Researcher: What are we working with, and how does the starting binder sit? The target is a DUF7079 domain-containing protein from Burkholderiaceae, and this may be just one domain of it.
Target sequence: MGHQIDQQARERIWTTMAEFFVDNRIDYDYQASKICVYPSKELKKIFFREVAPVCGPNALTAAPPIWLSFDDQTVIDEVRKLLLKRDASAFFRLRHELSVLYLRMTLNGIWQEVEKAITRQRGRATCA
Starting nanobody: EVQLVESGGGLVQAGGSLRLSCVASGINVRISPLAWYRQPPGNERDWVATIIFDLLLYADSVKGRFTVSRDNAKNTLYLQMNSLEPEDTATYYCWDVIRDIWGQGTLVTVSS

Predicted starting complex, target first:
Amino acid sequence: MGHQIDQQARERIWTTMAEFFVDNRIDYDYQASKICVYPSKELKKIFFREVAPVCGPNALTAAPPIWLSFDDQTVIDEVRKLLLKRDASAFFRLRHELSVLYLRMTLNGIWQEVEKAITRQRGRATCA
Amino acid sequence: EVQLVESGGGLVQAGGSLRLSCVASGINVRISPLAWYRQPPGNERDWVATIIFDLLLYADSVKGRFTVSRDNAKNTLYLQMNSLEPEDTATYYCWDVIRDIWGQGTLVTVSS
């Protein structure tokens, strides 16, 4: 499959993956069906390095679960802003690397469910 | 709300030791990713060390001399600084990595 995910596809991946960070009524198979055509290795990088830093921190608080319908354009804008800040300074690059390390330690369970769902969808002709 | 309060800074001779404390409120030091930074006079802040769960990371300039630890019961992060050199002179800050919250800093002056 393709190794380069263009920006339009990346934005669709971002908004799809944001849905894994709402409340506990996540339809993993439905969301995975939208992204199962892309390689799991690349999807894992996008999940932990791009989407989780934007959508994940509030899920790690002691507050009650926040279910929100993420606005697609807001997700896109916040991920773009994050990546621009990361590229703009050594400080934000270090903060981003530390955040990713922490998120890999705390959100791996969500990723495992996502990866299982992607695998299920690849066994079906519905991979969009 | 999250607050971080550093203490333990002061004047020390080269070769000496100090232990800095960072008392946290509003977060749990056991599970929150925390770091030490320092700002030498007239310079930008430099990363010193990070603790994430049991993972400890140190800048090359302090490896073997500085040790991070925590006391979960007191919700406090420590920086033990040994074999201090004049270039360690700086204001030392505790930083919550995820929340981007800094303490007020504590001044360490190492005399020759």

Modeller: The binder is a 112-residue nanobody, numbered here by simple position along the chain. No affinity has been measured for any of this: the structures and the binding verdicts are all computed. In the model, the nanobody lies across a helical face of the target that is mostly greasy, with one prominent positive charge, the target's Arg95.

In CDR1, the binder's Pro33 rests against the target's Tyr102. In CDR2, Thr50 touches Leu98, while Ile52, Phe53 and Leu55 cover Leu101, Tyr102, Met105 and Thr106. In CDR3, Trp95 meets the target's Phe91 and Arg95, and Asp100 forms a salt bridge with that arginine. The backbones of Val97 and Ile98 also hydrogen-bond to Arg95, while their side chains reach Leu98, Ser99 and Tyr102. Framework residues Tyr37 and Trp102 touch the target's Phe91, and Trp47 touches Leu94.

Researcher: Round one changes three greasy residues: I31M in CDR1, with L55F and L57N in CDR2. Does the trio compromise recognition of the target?

Modeller: Yes, recognition is predicted to be compromised, so the starting design stays the current lead. Leu55 had been covering the target's Leu101 and Met105, while Ile31 and Leu57 made only glancing contact, with Tyr102 and with Leu98 and Leu101 respectively. The model finds no dependable placement for the variant, so there are no new contacts to compare. Putting polar asparagine beside leucines may hurt, but the three mutations can't be separated here.

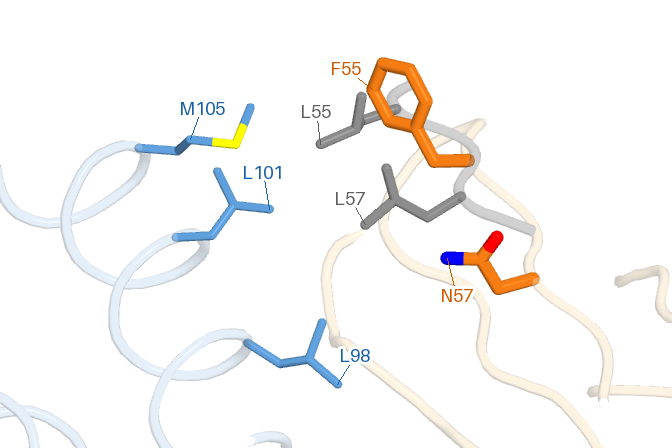
Close-up of L55F and L57N, with the old side chains gray, the new ones orange and the target's Leu98, Leu101 and Met105 blue. The close-ups each come from a single predicted structure, whose polar contacts are dashed; the discussion ignores those that don't recur across predictions.

Researcher: Round two goes back to the starting design and makes I31V in CDR1 with I98T and D100Q in CDR3. Is that something I'd regret ordering, binding-wise?

Modeller: Probably; predicted binding gets much worse, and the lead is unchanged. Ile98 had packed on the target's Ser99 and Tyr102, and Asp100 had paired its negative charge with Arg95. Threonine is less greasy than isoleucine, and glutamine carries no charge, so either swap could weaken CDR3. That is an inference about the group, since the variant has no trustworthy pose.

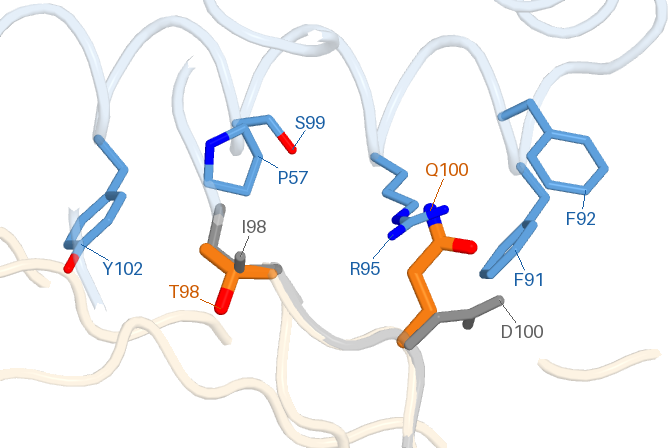
Close-up of I98T and D100Q, laid onto the earlier design's pose, near the target's Pro57, Phe91, Phe92, Arg95, Ser99 and Tyr102.

Researcher: Round three is a single mutation in CDR2, F53L. Weaker or stronger: the binder with leucine there?

Modeller: Neither; the prediction is about even, and Phe53 stays in the lead. The phenylalanine touches the target's Tyr102, Met105 and Thr106, whereas Leu53 keeps only Met105. The smaller side chain plausibly reaches less, yet the verdict hardly moves, so those lost contacts don't seem decisive by themselves.

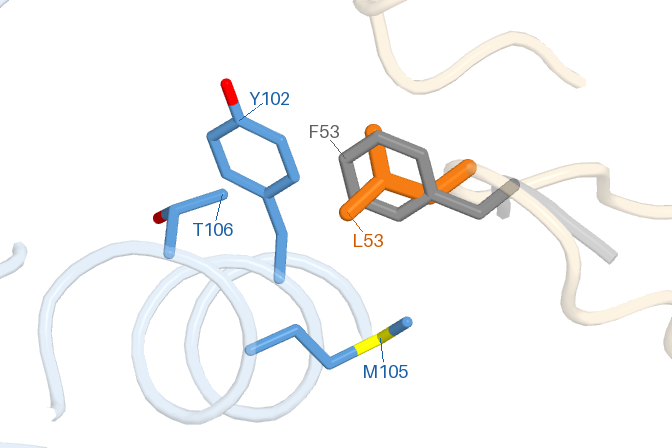
Close-up of F53L beside the target's Tyr102, Met105 and Thr106.

Researcher: Round four combines I31W in CDR1, L57M in CDR2 and D100Y in CDR3. So if I introduce all three, does binding go down?

Modeller: Yes, it is predicted to drop a long way, and the starting design still leads. Residues 31 and 57 were peripheral, but Asp100 held the salt bridge to the target's Arg95. Tyrosine is bulkier and has no negative charge to offer that arginine, which may be part of the trouble. With no reliable pose and three mutations at once, the blame can't be assigned.

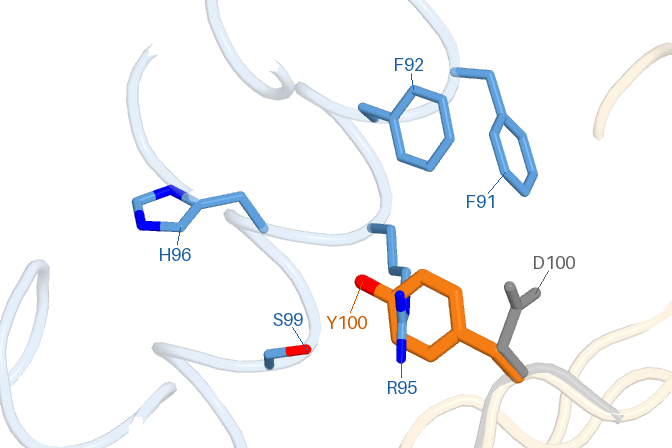
Close-up of D100Y, laid onto the earlier design's pose, near the target's Phe91, Phe92, Arg95, His96 and Ser99.

Researcher: Round five trims one CDR2 side chain, L55A. Assuming that variant were built, would it beat the current lead at binding the target?

Modeller: Probably not; it is predicted to fall short, so Leu55 stays. That leucine covers the target's Leu101 and Met105, both greasy. Alanine is also nonpolar but much smaller, so it likely leaves part of that surface uncovered. The model no longer settles on a convincing arrangement.

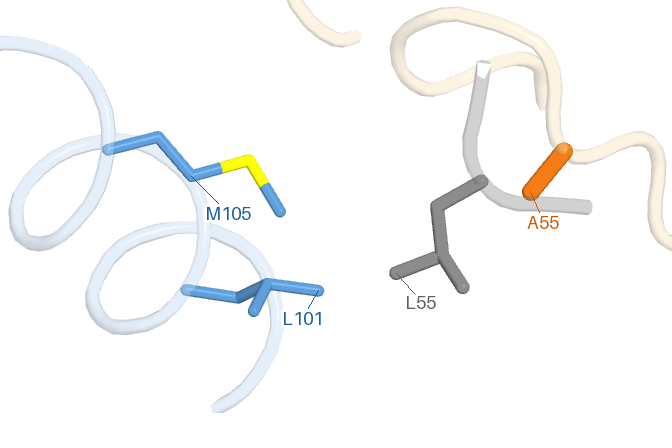
Close-up of L55A beside the target's Leu101 and Met105.

Researcher: Round six goes the other way at the same position, with L55F alone. True or false: with it, the binder no longer binds the target as well as the current lead.

Modeller: True, by prediction: it binds less well, and Leu55 is kept. The surroundings are the same, the target's Leu101 and Met105, and phenylalanine is certainly greasy enough. Its larger, rigid ring may simply fit less well than leucine, though without a dependable pose that remains a guess. It does show that L55F is harmful without its partners from round one.

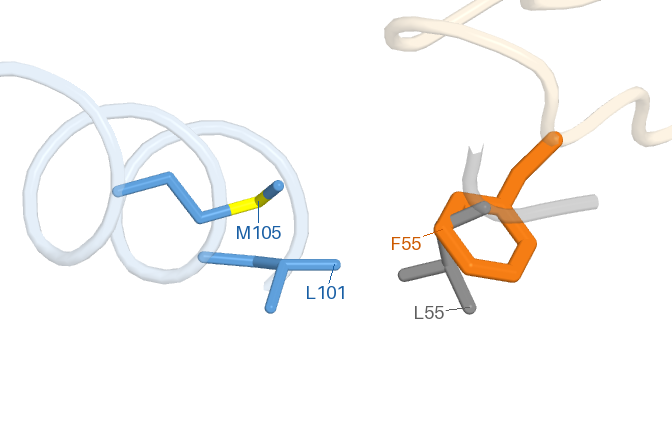
Close-up of L55F beside the target's Leu101 and Met105.

Researcher: Round seven is D100N in CDR3, which removes the negative charge facing the target's Arg95. Does it compromise recognition of the target?

Modeller: No, recognition is predicted to improve, and D100N is carried forward as the current lead. The salt bridge goes, but Asn100 still packs on the target's Arg95 and now touches Phe91 too. Nearby, Ile98 gains the target's Asn58, while Leu55 loses Leu101. Asparagine is close to aspartate in size and stays polar, so it can plausibly keep the arginine's company without the charge. Why it should do better than the charged pair, the contacts don't really say.

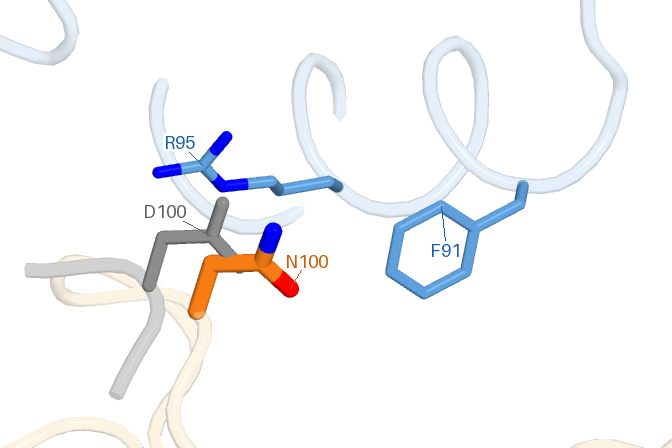
Close-up of D100N beside the target's Phe91 and Arg95.

Researcher: Round eight starts from that new lead and swaps the CDR1 proline, P33N. Is it something I'd regret ordering, binding-wise?

Modeller: Probably; predicted binding gets far worse, so Pro33 stays. The proline rests against the target's Tyr102, a compact nonpolar contact with an aromatic ring. Asparagine is polar and more flexible, which likely suits that spot less. The modelled complex loses any clear arrangement.

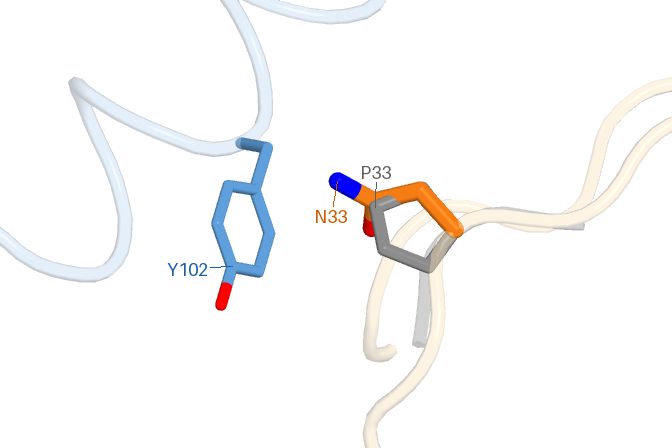
Close-up of P33N, laid onto the earlier design's pose, near the target's Tyr102.

Researcher: Round nine is L57F, at the edge of CDR2. Weaker or stronger: the binder with phenylalanine there?

Modeller: Weaker, and by a wide margin in the prediction; Leu57 is retained. This one is instructive because Leu57 only grazes the target's Leu98 and Leu101, so there was little contact to lose. The added bulk may disturb its surroundings, but no confident pose exists to show how.

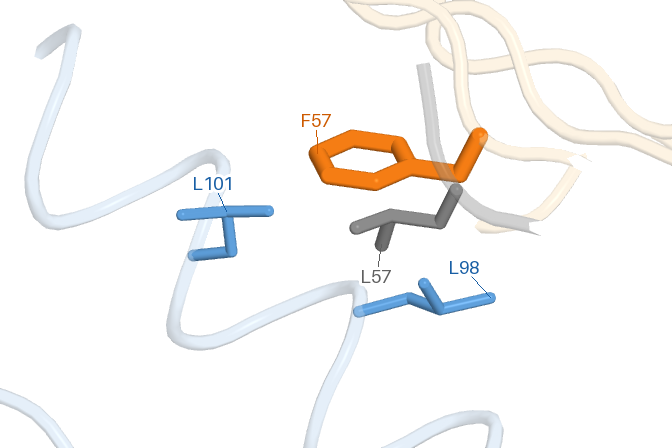
Close-up of L57F beside the target's Leu98 and Leu101.

Researcher: Round ten puts I31F in CDR1 together with V97Y and I98V in CDR3. So if I introduce these, does binding go down?

Modeller: Yes, it is predicted to drop sharply, and the lead stands. Oddly, the contacts look busy. Phe31 gains a backbone hydrogen bond to the target's Tyr102. Tyr97 keeps its backbone bond to Arg95 and its hold on Leu98, and adds Ser99 and Tyr102. Val98 keeps its own backbone bond to Arg95, trading Asn58 for Pro57. Against that, Phe53 loses the target's Tyr102 and Asn100 loses Phe91. Those losses seem too small to explain the fall, and the contacts offer no better reason.

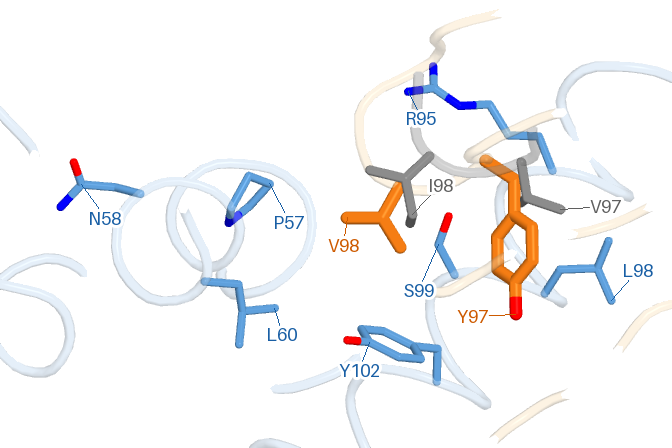
Close-up of V97Y and I98V near the target's Pro57, Asn58, Leu60, Arg95, Leu98, Ser99 and Tyr102.

Researcher: Round eleven returns to CDR2 with L55Q. Assuming it were built, would it beat the current lead at binding the target?

Modeller: Probably not; it is predicted to fall far short, and Leu55 survives again. In this lead the leucine packs on the target's Met105. Glutamine is of roughly similar size but polar, so it is likely a poor partner for a greasy surface. Once more, the model can't place the variant with confidence.

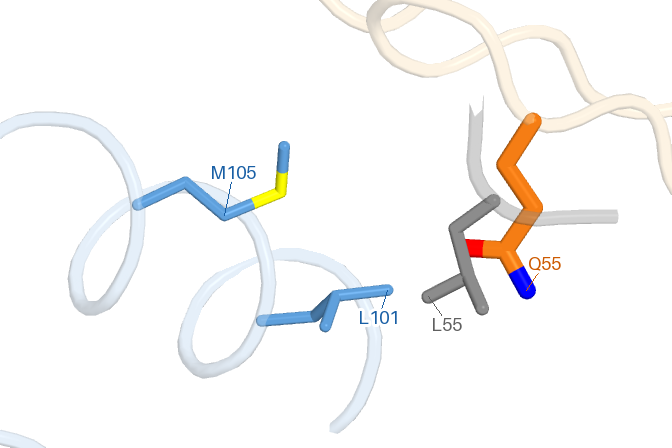
Close-up of L55Q beside the target's Leu101 and Met105.

Researcher: Round twelve changes the CDR3 tryptophan, W95Y. True or false: with it, the binder no longer binds the target as well as the current lead.

Modeller: False; it is predicted to bind better, and W95Y joins D100N in the new lead. Trp95 packed on the target's Phe91 and Arg95. Tyr95 still packs on Phe91, and now hydrogen-bonds to Arg95. Tyrosine is aromatic and polar at once, which plausibly suits a spot between a ring and a charged side chain. Two minor contacts disappear: Ile98 with the target's Asn58, and Asn100 with Phe91.

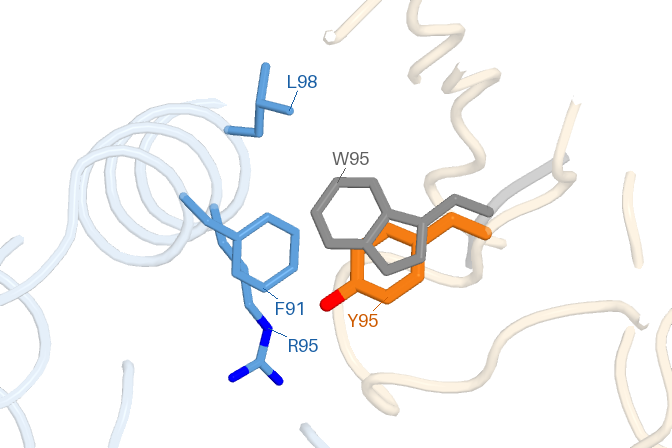
Close-up of W95Y near the target's Phe91, Arg95 and Leu98.

Researcher: Round thirteen strips a CDR2 side chain down to nothing, I52G. Does that compromise recognition of the target?

Modeller: Yes, recognition is predicted to be badly compromised, so Ile52 remains. In this lead the isoleucine packs on the target's Tyr102. Glycine has no side chain to do that and makes the loop more flexible, either of which could account for the loss. No trustworthy pose is left to inspect.

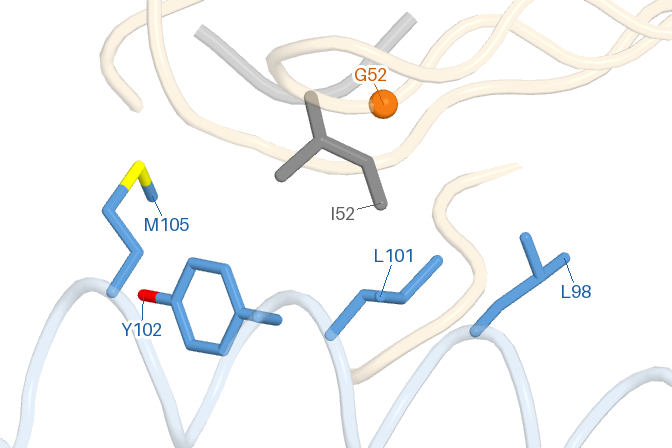
Close-up of I52G near the target's Leu98, Leu101, Tyr102 and Met105.

Researcher: Round fourteen restores the original charge in CDR3, N100D, now alongside Tyr95. Is it something I'd regret ordering, binding-wise?

Modeller: Not really; predicted binding is about unchanged, and the lead keeps Asn100. Both side chains pack on the target's Arg95, and the salt bridge seen at the start doesn't reappear. With contacts this alike, a near tie is reasonable. The advantage asparagine showed earlier may therefore depend on what sits at position 95.

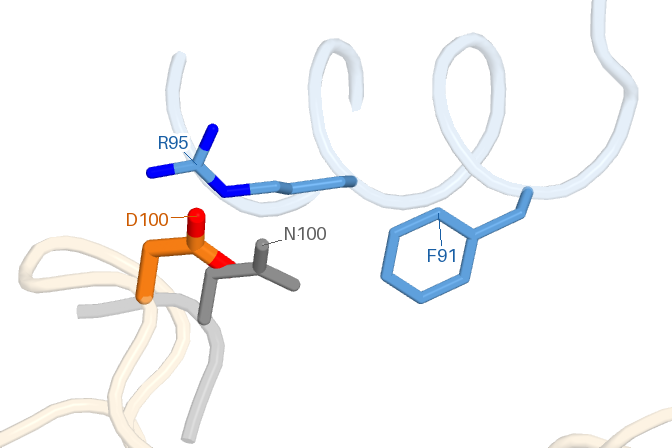
Close-up of N100D near the target's Phe91 and Arg95.

Researcher: Round fifteen joins F53Y and L57F in CDR2 with Y95N in CDR3. Weaker or stronger: the binder with all three?

Modeller: Weaker, by a large predicted margin, and none of them is kept. Phe53 had covered the target's Tyr102, Met105 and Thr106, and Tyr95 had held Phe91 and Arg95. Asparagine has no ring to set against Phe91, which may matter. But L57F alone was already very damaging in round nine, so this result says little about the other two. The variant has no clear pose.

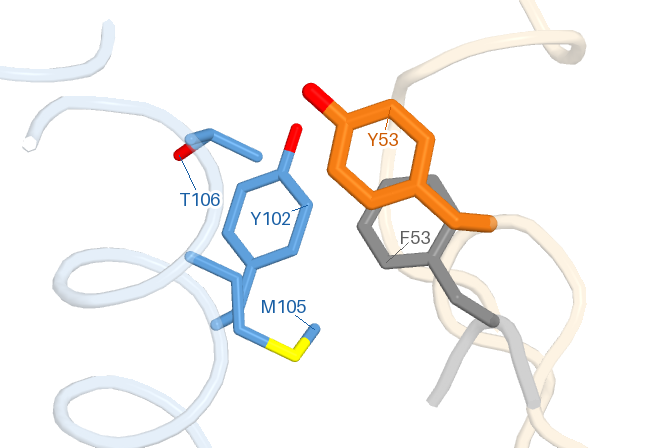
Close-up of F53Y near the target's Tyr102, Met105 and Thr106.

Researcher: Round sixteen tries F53Y again, this time with I31T and S32A in CDR1. So if I introduce these, does binding go down?

Modeller: No, it is predicted to go up, and all three mutations enter the new lead. Tyr53 keeps the target's Tyr102 and Met105 and trades its packing on Thr106 for a hydrogen bond, as a ring with a polar group plausibly can. Residue 31 still only brushes Tyr102, and residue 32 has no steady contact before or after. Elsewhere, Ile52 and Leu55 both pick up the target's Leu101, and Ile98 picks up Leu103. Tyr53 shows the clearest local change, but the gain belongs to the set.

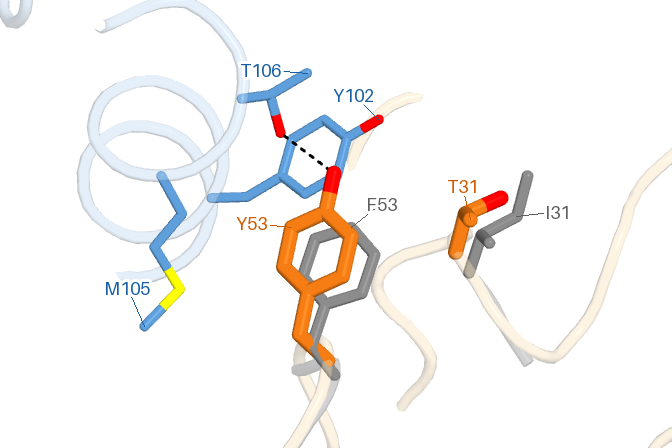
Close-up of I31T and F53Y near the target's Tyr102, Met105 and Thr106.

Researcher: Round seventeen revisits the CDR1 proline with P33Q. Assuming it were built, would it beat the current lead at binding the target?

Modeller: Probably not; it is predicted to fall far short, and Pro33 stays. As with asparagine, a flexible polar side chain replaces a compact nonpolar one against the target's Tyr102, and the model loses its confident placement. The likely lesson is the same.

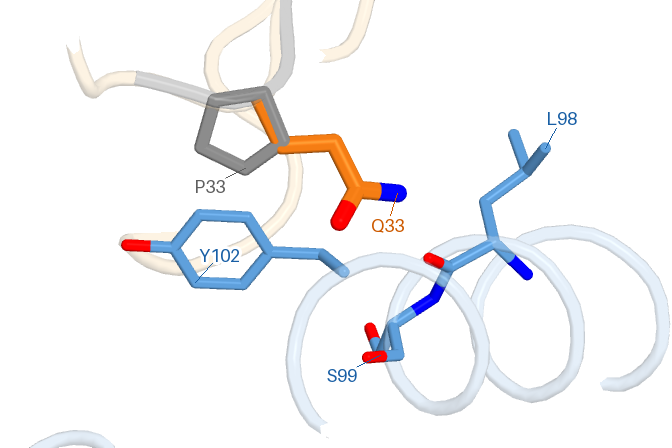
Close-up of P33Q, laid onto the earlier design's pose, near the target's Leu98, Ser99 and Tyr102.

Researcher: Round eighteen combines G26F in CDR1, T50V in CDR2 and N100W in CDR3. True or false: with them, the binder no longer binds the target as well as the current lead.

Modeller: True; it is predicted to bind far less well, so the lead holds. Phe26 touches nothing steadily, as Gly26 did, and Val50 still packs on the target's Leu98. Trp100, though, leaves Arg95 for Leu82. Tyr95 swaps the target's Phe91 for packing on Arg95, and Val97's backbone bond shifts from Arg95 to Ser99. Ile52 gains Met105 as Leu55 loses it. The bulky tryptophan may be what displaces CDR3, but the mutations weren't separated.

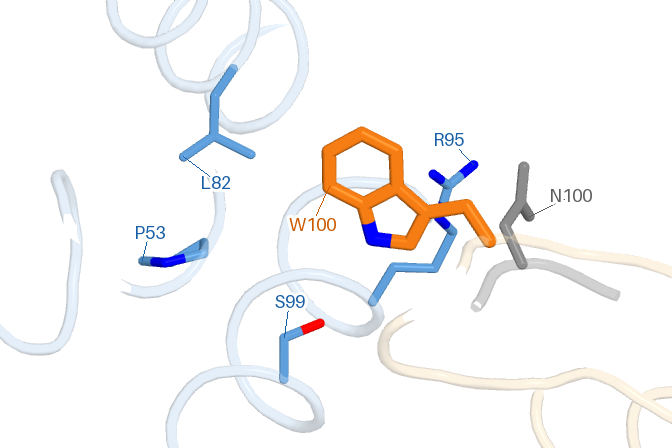
Close-up of N100W near the target's Pro53, Leu82, Arg95 and Ser99.

Researcher: Which design finishes on top?

Modeller: The lead from round sixteen, carrying I31T, S32A, F53Y, W95Y and D100N. It is predicted to bind far better than the starting nanobody.
Final design: EVQLVESGGGLVQAGGSLRLSCVASGINVRTAPLAWYRQPPGNERDWVATIIYDLLLYADSVKGRFTVSRDNAKNTLYLQMNSLEPEDTATYYCYDVIRNIWGQGTLVTVSS

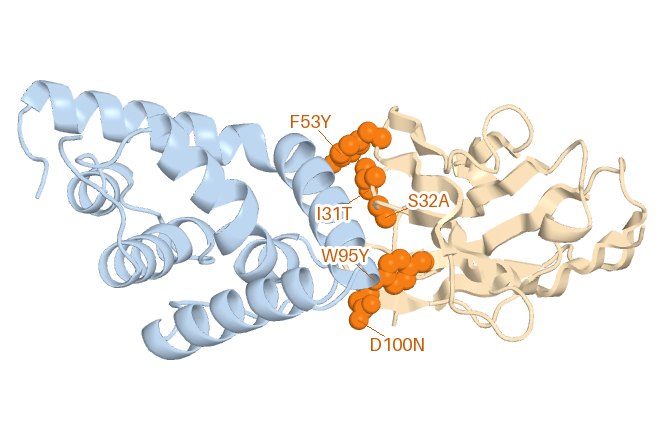
The whole final complex, with the target pale blue, the binder pale orange and the side chains that differ from the start shown as orange spheres.

Researcher: So what does this target want from a binder?

Modeller: The predictions favor a snug greasy patch in CDR1 and CDR2, beside a CDR3 that handles the target's Arg95 with polar and aromatic groups.

Keep Pro33 against the target's Tyr102; both polar replacements fail badly. Keep leucine at 55, facing Leu101 and Met105: alanine, phenylalanine and glutamine all lose, glutamine most heavily. Keep a real side chain at 52, since glycine is very costly. Leave Leu57 alone as well; its contacts are slight, yet phenylalanine there is very damaging.

Position 53 is more forgiving. Leucine roughly ties with phenylalanine, and tyrosine appears in the best design, though its own share of that gain is unknown.

In CDR3, tyrosine at 95 is favored over tryptophan, meeting the target's Phe91 and Arg95 together. At 100, a small polar residue is favored: asparagine beats aspartate beside Trp95 and ties with it beside Tyr95, so a salt bridge isn't essential. Larger residues there appear only in losing combinations, which is a reason for caution rather than proof. The same goes for changes at 97 and 98, whose backbones hold Arg95 in the final model.